# Mutating an antibody Fv against a Bacillota peptidase-domain protein

The target is a peptidase S24/S26A/S26B/S26C domain-containing protein from Bacillota.

Target sequence: MNYDYEGKENAITAEHLKNGEVCKVIGFGQSMSPILKSGQPVICEPVTEETDLKKNDIVLCKVKGKYYLHKISAIKNGVSYQISNNHGHVNGTISRNNIYGKVIEIL

Starting Fv, numbered sequentially along each chain: VH: EVQLVQSGAEVKKPGASVKVSCKASGYKFRHYQMHWVRQAPGQGLEWIGGINPGNGNAVYRRKFQGRVTMTADTSTSTVYMELSSLRSEDTAVYYCARHDVRTFTLVWGQGTLVTVSS VL: DVQVTQSPSSLSASVGDRVTITCRSSQSINPWSPGYDLSWYLHKPGKAPQLLIYEVSKRASGVPDRFSGSGSGTDFTLTISSLQPEDFATYYCMQYWFLIITFGQGTKVEIK

Backbone model:
Amino acid sequence: MNYDYEGKENAITAEHLKNGEVCKVIGFGQSMSPILKSGQPVICEPVTEETDLKKNDIVLCKVKGKYYLHKISAIKNGVSYQISNNHGHVNGTISRNNIYGKVIEIL
Amino acid sequence: EVQLVQSGAEVKKPGASVKVSCKASGYKFRHYQMHWVRQAPGQGLEWIGGINPGNGNAVYRRKFQGRVTMTADTSTSTVYMELSSLRSEDTAVYYCARHDVRTFTLVWGQGTLVTVSS
Amino acid sequence: DVQVTQSPSSLSASVGDRVTITCRSSQSINPWSPGYDLSWYLHKPGKAPQLLIYEVSKRASGVPDRFSGSGSGTDFTLTISSLQPEDFATYYCMQYWFLIITFGQGTKVEIK
């Protein structure tokens, strides 16, 4: 089954999260197995200044222009967040401004 | 528990405006869209528009563009819908409804009857 | 604006009949996309609409298994496998895409 590959819906979802809306998010592929199955919906709460972001939180974020539903693998100086898949591959390190939503429920 | 309590019934003359309120409780008001839907006598359900209470951004069905304004007051957890230049065809029960992101479904207020007559 | 066309607008049926109601959207949106939903409601006079089906095919809590939903692309179907006396009502499909909601015109199911 083909899903929209352009990331347009992820950009729209990121905008809704930035505006304070709780959103349903769906990721595809095997990068987060077994924590998330391909096509498995999650509920994301907006990330604000008050949000407590911890190692292993699953987040909707933007790394080098691409959207990921991946985990925080390390936090540096409380201000930089290393993003990786569940198989040890690091996507990059980003600031809080590029983290839009935190997963609070896996459906 | 989620509750939506709407203002009472209104009787208006053609050309007037009406403002209906919807007070929400039992959830994080700023985080969920609020929608307005009406049903005229003998007619189906008709979506009027929706608002993001967190930023006040609203989208209206084209038919109502220019006659409807939706606002949100986060301090009172209340959404308002104002419909202007009323006509007899605007006689309907007006509902507010909160969108549930888990099921993409609506939780409904009790409805507000607006009657437009000479 | 997206249009959602529901058919038939009304039908007459007997208890025990199989009933099929269809809903067609003017815009093909992948129903598995984030922020998209197609749902079905039952509505009786004097009551708020009751959710039957969400996410195309999922029954809401407490909804009997005689109700089923299916479809993809632009075409969606509600099926009632064996009508019961309490099922005579008006049925609406509802399409949600982010901040936009569109209802079908409704299908009135009446006793024959």

All structures and binding outcomes here are computed predictions, not measurements.

## Mutant 1

What happens to binding with tyrosine in place of heavy-chain Arg102, methionine in place of light-chain Asn30 and isoleucine in place of light-chain Phe98?

Result: Predicted binding weakens sharply, so the starting design stays. Arg102 formed a salt bridge with target Glu105 and lay against Ile43, while Phe98 met target Ile12 and His16. Losing these contacts may be responsible, but the mutant cannot be placed reliably.

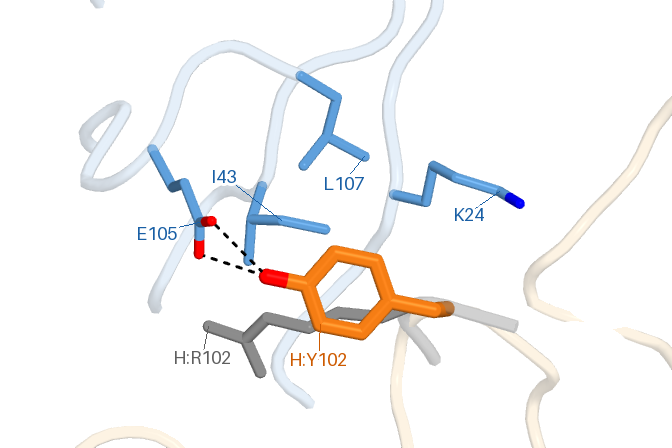
Tyrosine (orange, new) in place of heavy-chain Arg102 (gray, old), with target Ile43 and Glu105 (blue). Throughout, dashed lines are the polar contacts of just the one model drawn; the discussion ignores those that don't recur across predictions.

## Mutant 2

Could leucine in place of heavy-chain Tyr32, serine in place of light-chain Asn30 and glycine in place of light-chain Ser33 boost binding?

Result: No, binding is predicted to fall. Tyr32 rested on target Val22, and Ser33 made a hydrogen bond to target Glu9 that glycine probably cannot replace. The mutant's position is too uncertain to confirm either loss.

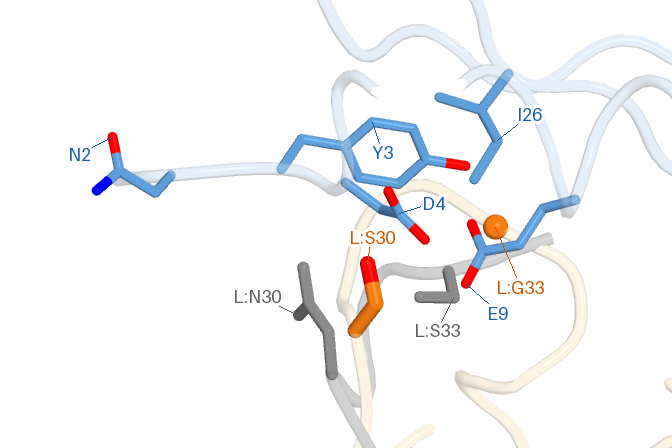
Light-chain Gly33 and Ser30, overlaid on the earlier pose, with target Tyr3 and Glu9.

## Mutant 3

Will asparagine in place of heavy-chain His31 and phenylalanine in place of light-chain Trp32 let the binder engage more strongly?

Result: No, about as strongly in the model, and neither is kept. Asn31 preserves the contact and backbone hydrogen bond with target Val22. Either light-chain ring only grazes target Ile26.

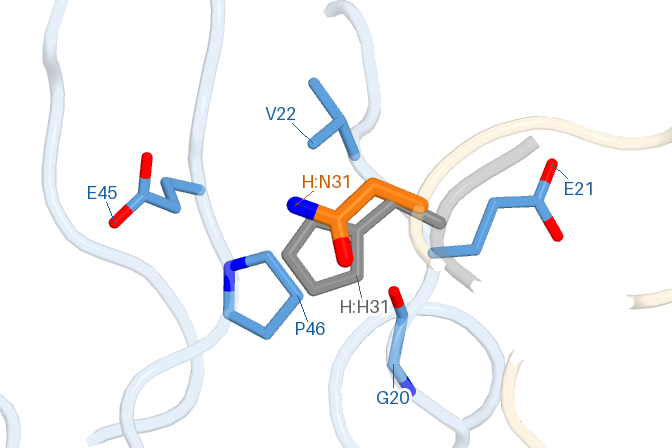
Asparagine in place of heavy-chain His31, with target Val22.

## Mutant 4

Would a mutant with glutamine in place of heavy-chain His31 and threonine in place of heavy-chain Gln33 bind the target better or worse than the best design so far?

Result: Neither; predicted binding is about the same. Gln31 holds target Val22 as before. Thr33 still touches target Glu21 but loses the hydrogen bond, suggesting that bond is dispensable.

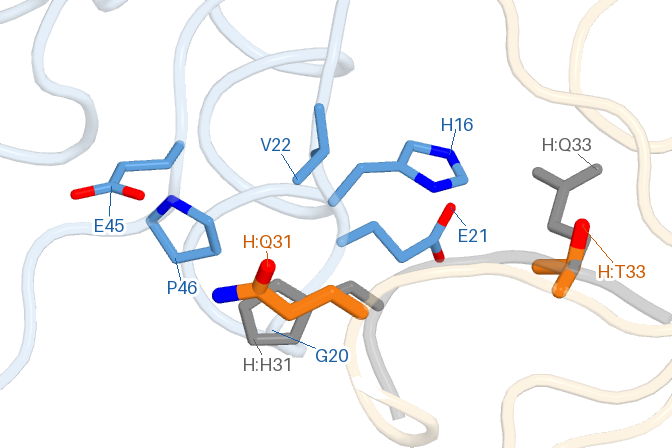
Heavy-chain Gln31 and Thr33, with target Glu21 and Val22.

## Mutant 5

Phenylalanine in place of both heavy-chain His31 and light-chain Trp32: good idea or bad idea?

Result: Good idea; predicted affinity rises, and both carry forward. Phe31 retains the hold on target Val22 and extends across Glu45, Pro46 and Thr48, although light-chain Ser33 loses its bond to target Glu9. Mutant 3 shared the light-chain mutation without benefit, so the larger nonpolar ring at position 31 probably explains the gain.

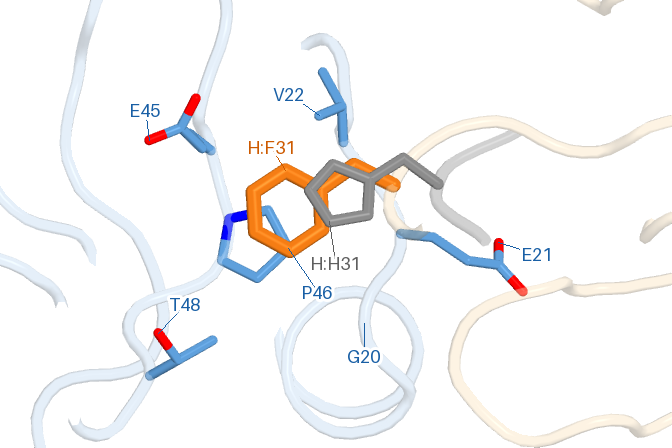
Phenylalanine in place of heavy-chain His31, with target Val22, Glu45, Pro46 and Thr48.

## Mutant 6

What do isoleucine in place of heavy-chain Val101 and aspartate in place of light-chain Asn30 do to binding?

Result: They weaken predicted binding. Isoleucine presses against target Val22, Cys23, Lys24 and Ile43, a patch valine only skimmed. However, light-chain Pro34 and Phe98 lose target Glu9 and Ile12 respectively, so added bulk may unsettle the fit elsewhere.

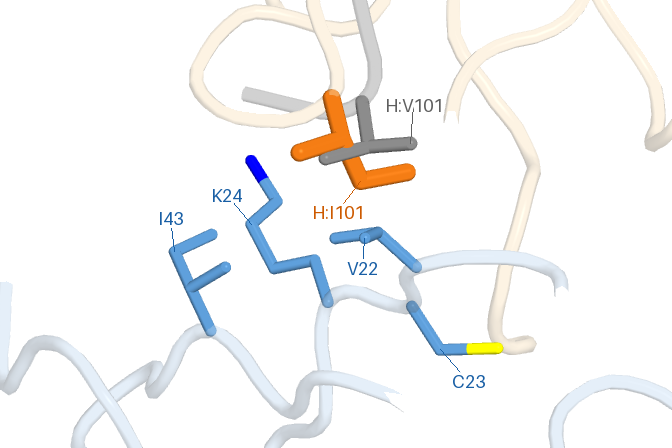
Isoleucine in place of heavy-chain Val101, with target Val22, Cys23, Lys24 and Ile43.

## Mutant 7

Could histidine in place of heavy-chain Asn52, threonine in place of heavy-chain Phe104 and tyrosine in place of light-chain Glu55 boost binding?

Result: No, they are expected to reduce it. His52 finds hydrogen bonds to the backbone of target Gly20 and Glu21. But target Lys24 loses Phe104's ring and Glu55's salt bridge, which contact with uncharged Tyr55 may not make up for.

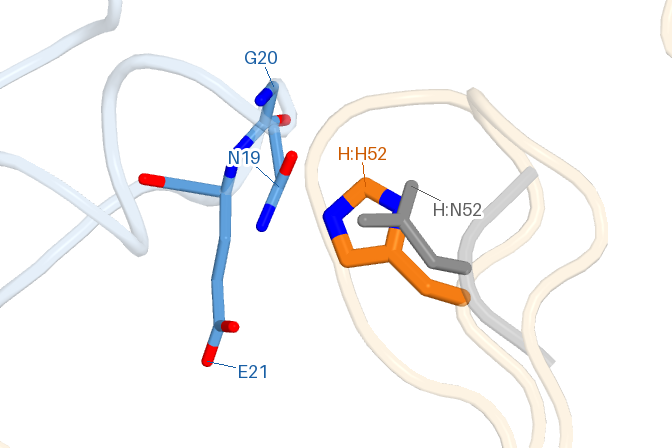
Histidine in place of heavy-chain Asn52, with target Asn19, Gly20 and Glu21.

## Mutant 8

Will the binder engage more strongly with isoleucine in place of both heavy-chain Lys28 and Asn55, and histidine in place of heavy-chain Phe31?

Result: No, about as strongly by prediction. Lys28's salt bridge to target Glu45 disappears, and residue 31 moves to target Ile104. The antibody resettles, with heavy-chain Arg30 now pairing with Glu45 and Ile55 meeting target Gly20, perhaps compensating.

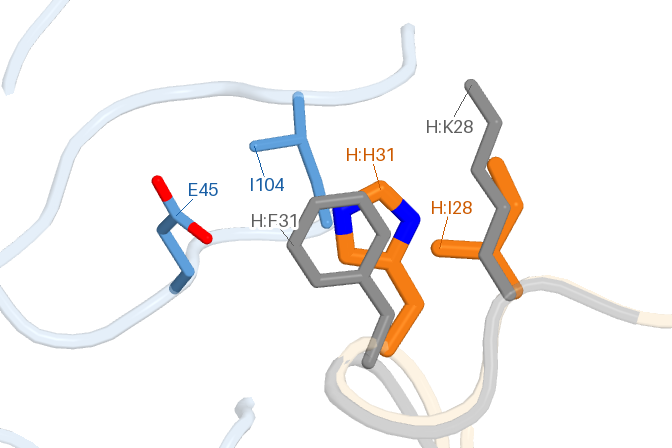
Heavy-chain His31 and Ile28, with target Glu45 and Ile104 and the old binder overlaid on the new pose.

## Mutant 9

Would a mutant with phenylalanine in place of heavy-chain Arg30 and leucine in place of light-chain Glu55 bind better or worse than the best design so far?

Result: Far worse, as modelled. Position 30 only brushes target Gly20 either way. Leucine touches target Lys24 but cannot balance its charge, so the lost salt bridge is the likeliest cause, echoing mutant 7.

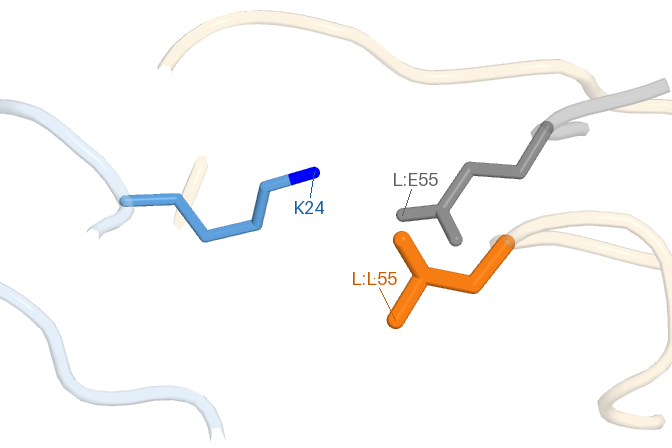
Leucine in place of light-chain Glu55, with target Lys24.

## Mutant 10

Proline in place of heavy-chain Val101 and histidine in place of light-chain Gly35: good idea or bad idea?

Result: Good idea; computed affinity rises, and both are kept. Proline sits against target Val22 and may stiffen CDR-H3. Histidine hydrogen-bonds to target Thr13, where glycine had no lasting contact. Light-chain Ser33 also regains target Glu9. Either mutation could account for the gain.

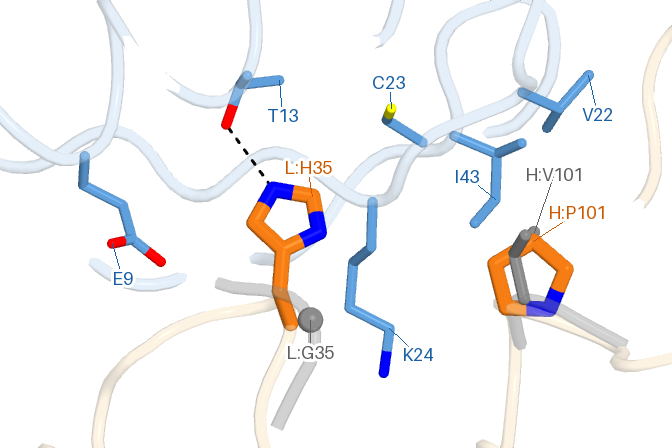
Heavy-chain Pro101 and light-chain His35, with target Thr13 and Val22.

## Mutant 11

What do arginine in place of heavy-chain Phe31 and tyrosine in place of light-chain Ser33 do to binding?

Result: They greatly weaken predicted binding. Arginine takes over heavy-chain Lys28's salt bridge with target Glu45, but gives up target Val22 and Pro46. Tyr33 touches target Glu9 without serine's hydrogen bond. The new charge pair apparently cannot repay these losses.

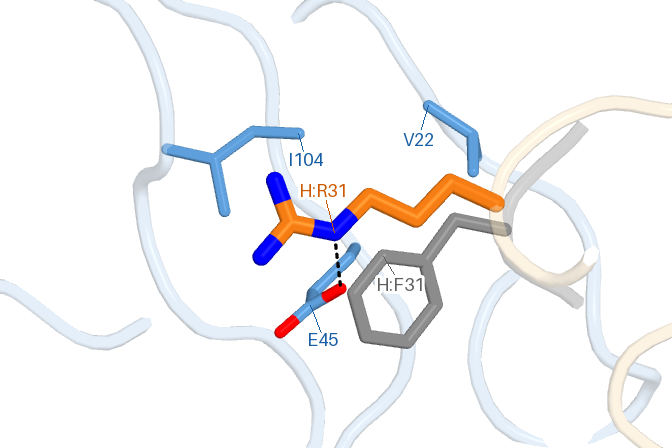
Heavy-chain Arg31, with target Val22, Glu45 and Ile104 and the old binder overlaid on the new pose.

## Mutant 12

Could aspartate in place of heavy-chain Tyr32 and methionine in place of light-chain Phe32 boost binding?

Result: No, modelled binding drops steeply. Aspartate abandons target Val22, and neighbouring heavy-chain Phe31 loses its backbone bond there. Methionine loses phenylalanine's contacts with target Tyr5. A charge probably suits nonpolar Val22 poorly, though both mutations may contribute.

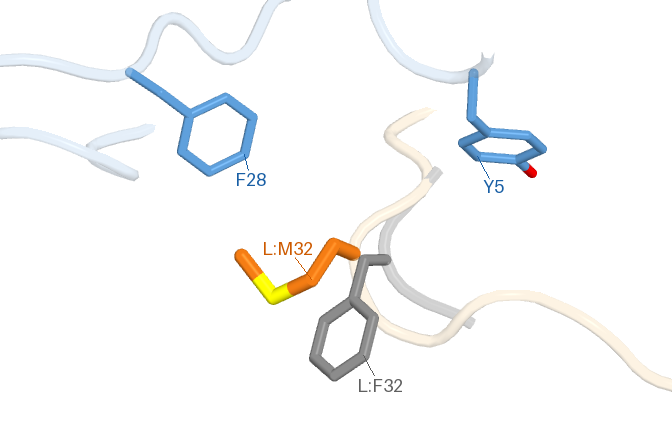
Methionine in place of light-chain Phe32, with target Tyr5 and Phe28.

## Mutant 13

Will arginine in place of light-chain Ser33 and glutamine in place of light-chain Leu99 tighten binding?

Result: No, predicted binding holds steady. Arginine turns the hydrogen bond with target Glu9 into a salt bridge. Possibly offsetting this, position 99 leaves target His16 and light-chain His35 loses its bond to target Thr13.

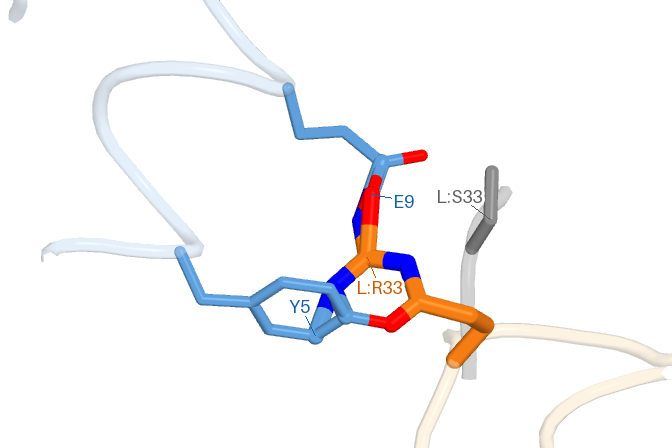
Arginine in place of light-chain Ser33, with target Tyr5 and Glu9.

## Mutant 14

With methionine in place of heavy-chain Tyr32, aspartate in place of heavy-chain Pro101 and tyrosine in place of light-chain Asn30, would the antibody bind the target better or worse than the best design so far?

Result: Far worse, by prediction. Tyr32 and Pro101 both covered target Val22, while Asn30 touched target Tyr5. Disrupting the Val22 patch is a plausible cause, but no dependable arrangement emerges to show it.

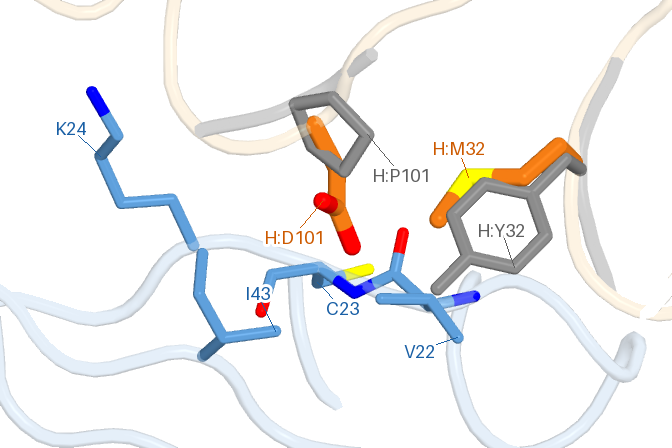
Heavy-chain Asp101 and Met32, overlaid on the earlier pose, with target Val22 and Lys24.

## Mutant 15

Lysine in place of heavy-chain Arg30, leucine in place of heavy-chain Phe104 and glycine in place of light-chain Asn30: good idea or bad idea?

Result: Neither, really; computed binding stays level. Leucine takes over the ring's contact with target Lys24. Arg30's salt bridge to target Glu50 and light-chain packing against target Tyr5 disappear, seemingly at little cost.

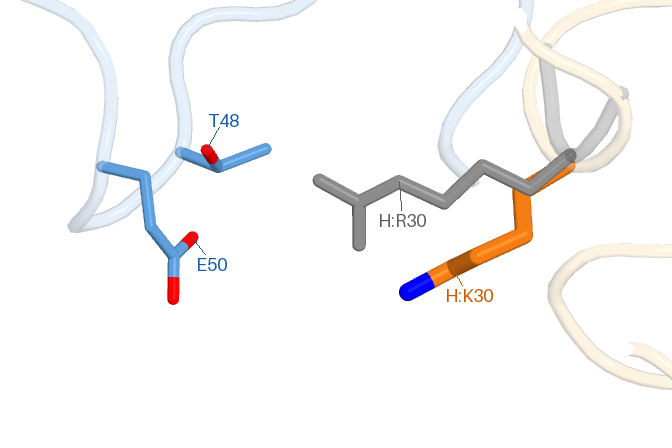
Lysine in place of heavy-chain Arg30, with target Thr48 and Glu50.

## Mutant 16

What happens to binding with threonine in place of heavy-chain Arg30, lysine in place of heavy-chain Asn55 and isoleucine in place of light-chain Val56?

Result: Predicted binding strengthens, and all three are kept. The longer Lys55 lies against and hydrogen-bonds to target Asn19, which asparagine scarcely reached. Salt bridges to target Glu50 and Glu45 are lost, and Ile56 makes no lasting contact. Lys55 offers the visible explanation, but no mutant isolates it.

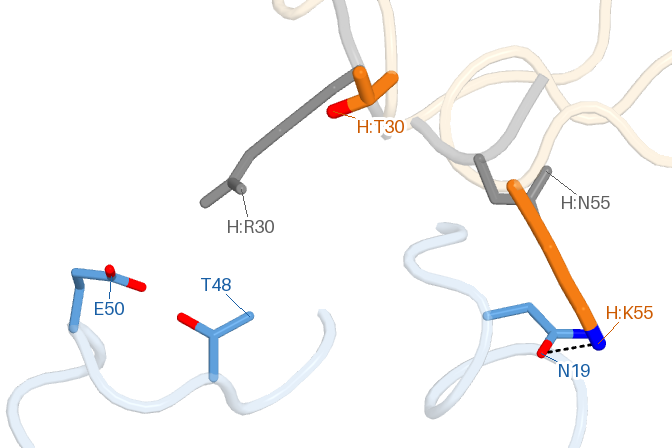
Heavy-chain Thr30 and Lys55, with target Asn19, Thr48 and Glu50.

## Which design comes out best?

Mutant 16, which inherits the mutations of mutants 5 and 10, is predicted to bind far better than the start.

Final sequence: VH: EVQLVQSGAEVKKPGASVKVSCKASGYKFTFYQMHWVRQAPGQGLEWIGGINPGKGNAVYRRKFQGRVTMTADTSTSTVYMELSSLRSEDTAVYYCARHDPRTFTLVWGQGTLVTVSS VL: DVQVTQSPSSLSASVGDRVTITCRSSQSINPFSPHYDLSWYLHKPGKAPQLLIYEISKRASGVPDRFSGSGSGTDFTLTISSLQPEDFATYYCMQYWFLIITFGQGTKVEIK

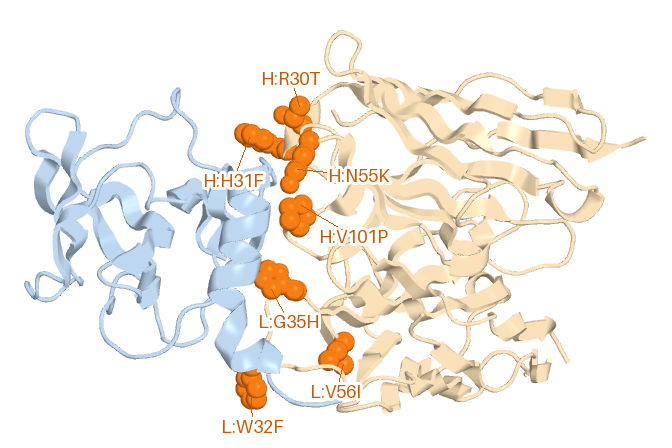
The final complex, with the target pale blue, the binder pale orange and mutated side chains as orange spheres.

## What does this target want from a binder?

The predictions favor rings around target Val22: heavy-chain Phe31, Tyr32 and Pro101, with position 31's backbone hydrogen bond intact. They also favor charge pairs from light-chain Glu55 to target Lys24 and, less certainly, heavy-chain Arg102 to target Glu105. Beside Lys24, heavy-chain position 104 accepts either phenylalanine or leucine.

Polar side chains suit the surroundings, with heavy-chain Asn52 and Lys55 at target Glu21 and Asn19, and light-chain Ser33 and His35 at target Glu9 and Thr13. Aromatic light-chain Phe98 covers target Ile12 and His16.

Since mutations came in groups, the warnings are inferences: avoid charged replacements around Val22, avoid removing Lys24's acidic partner, and do not assume that extra contacts or salt bridges will raise predicted affinity.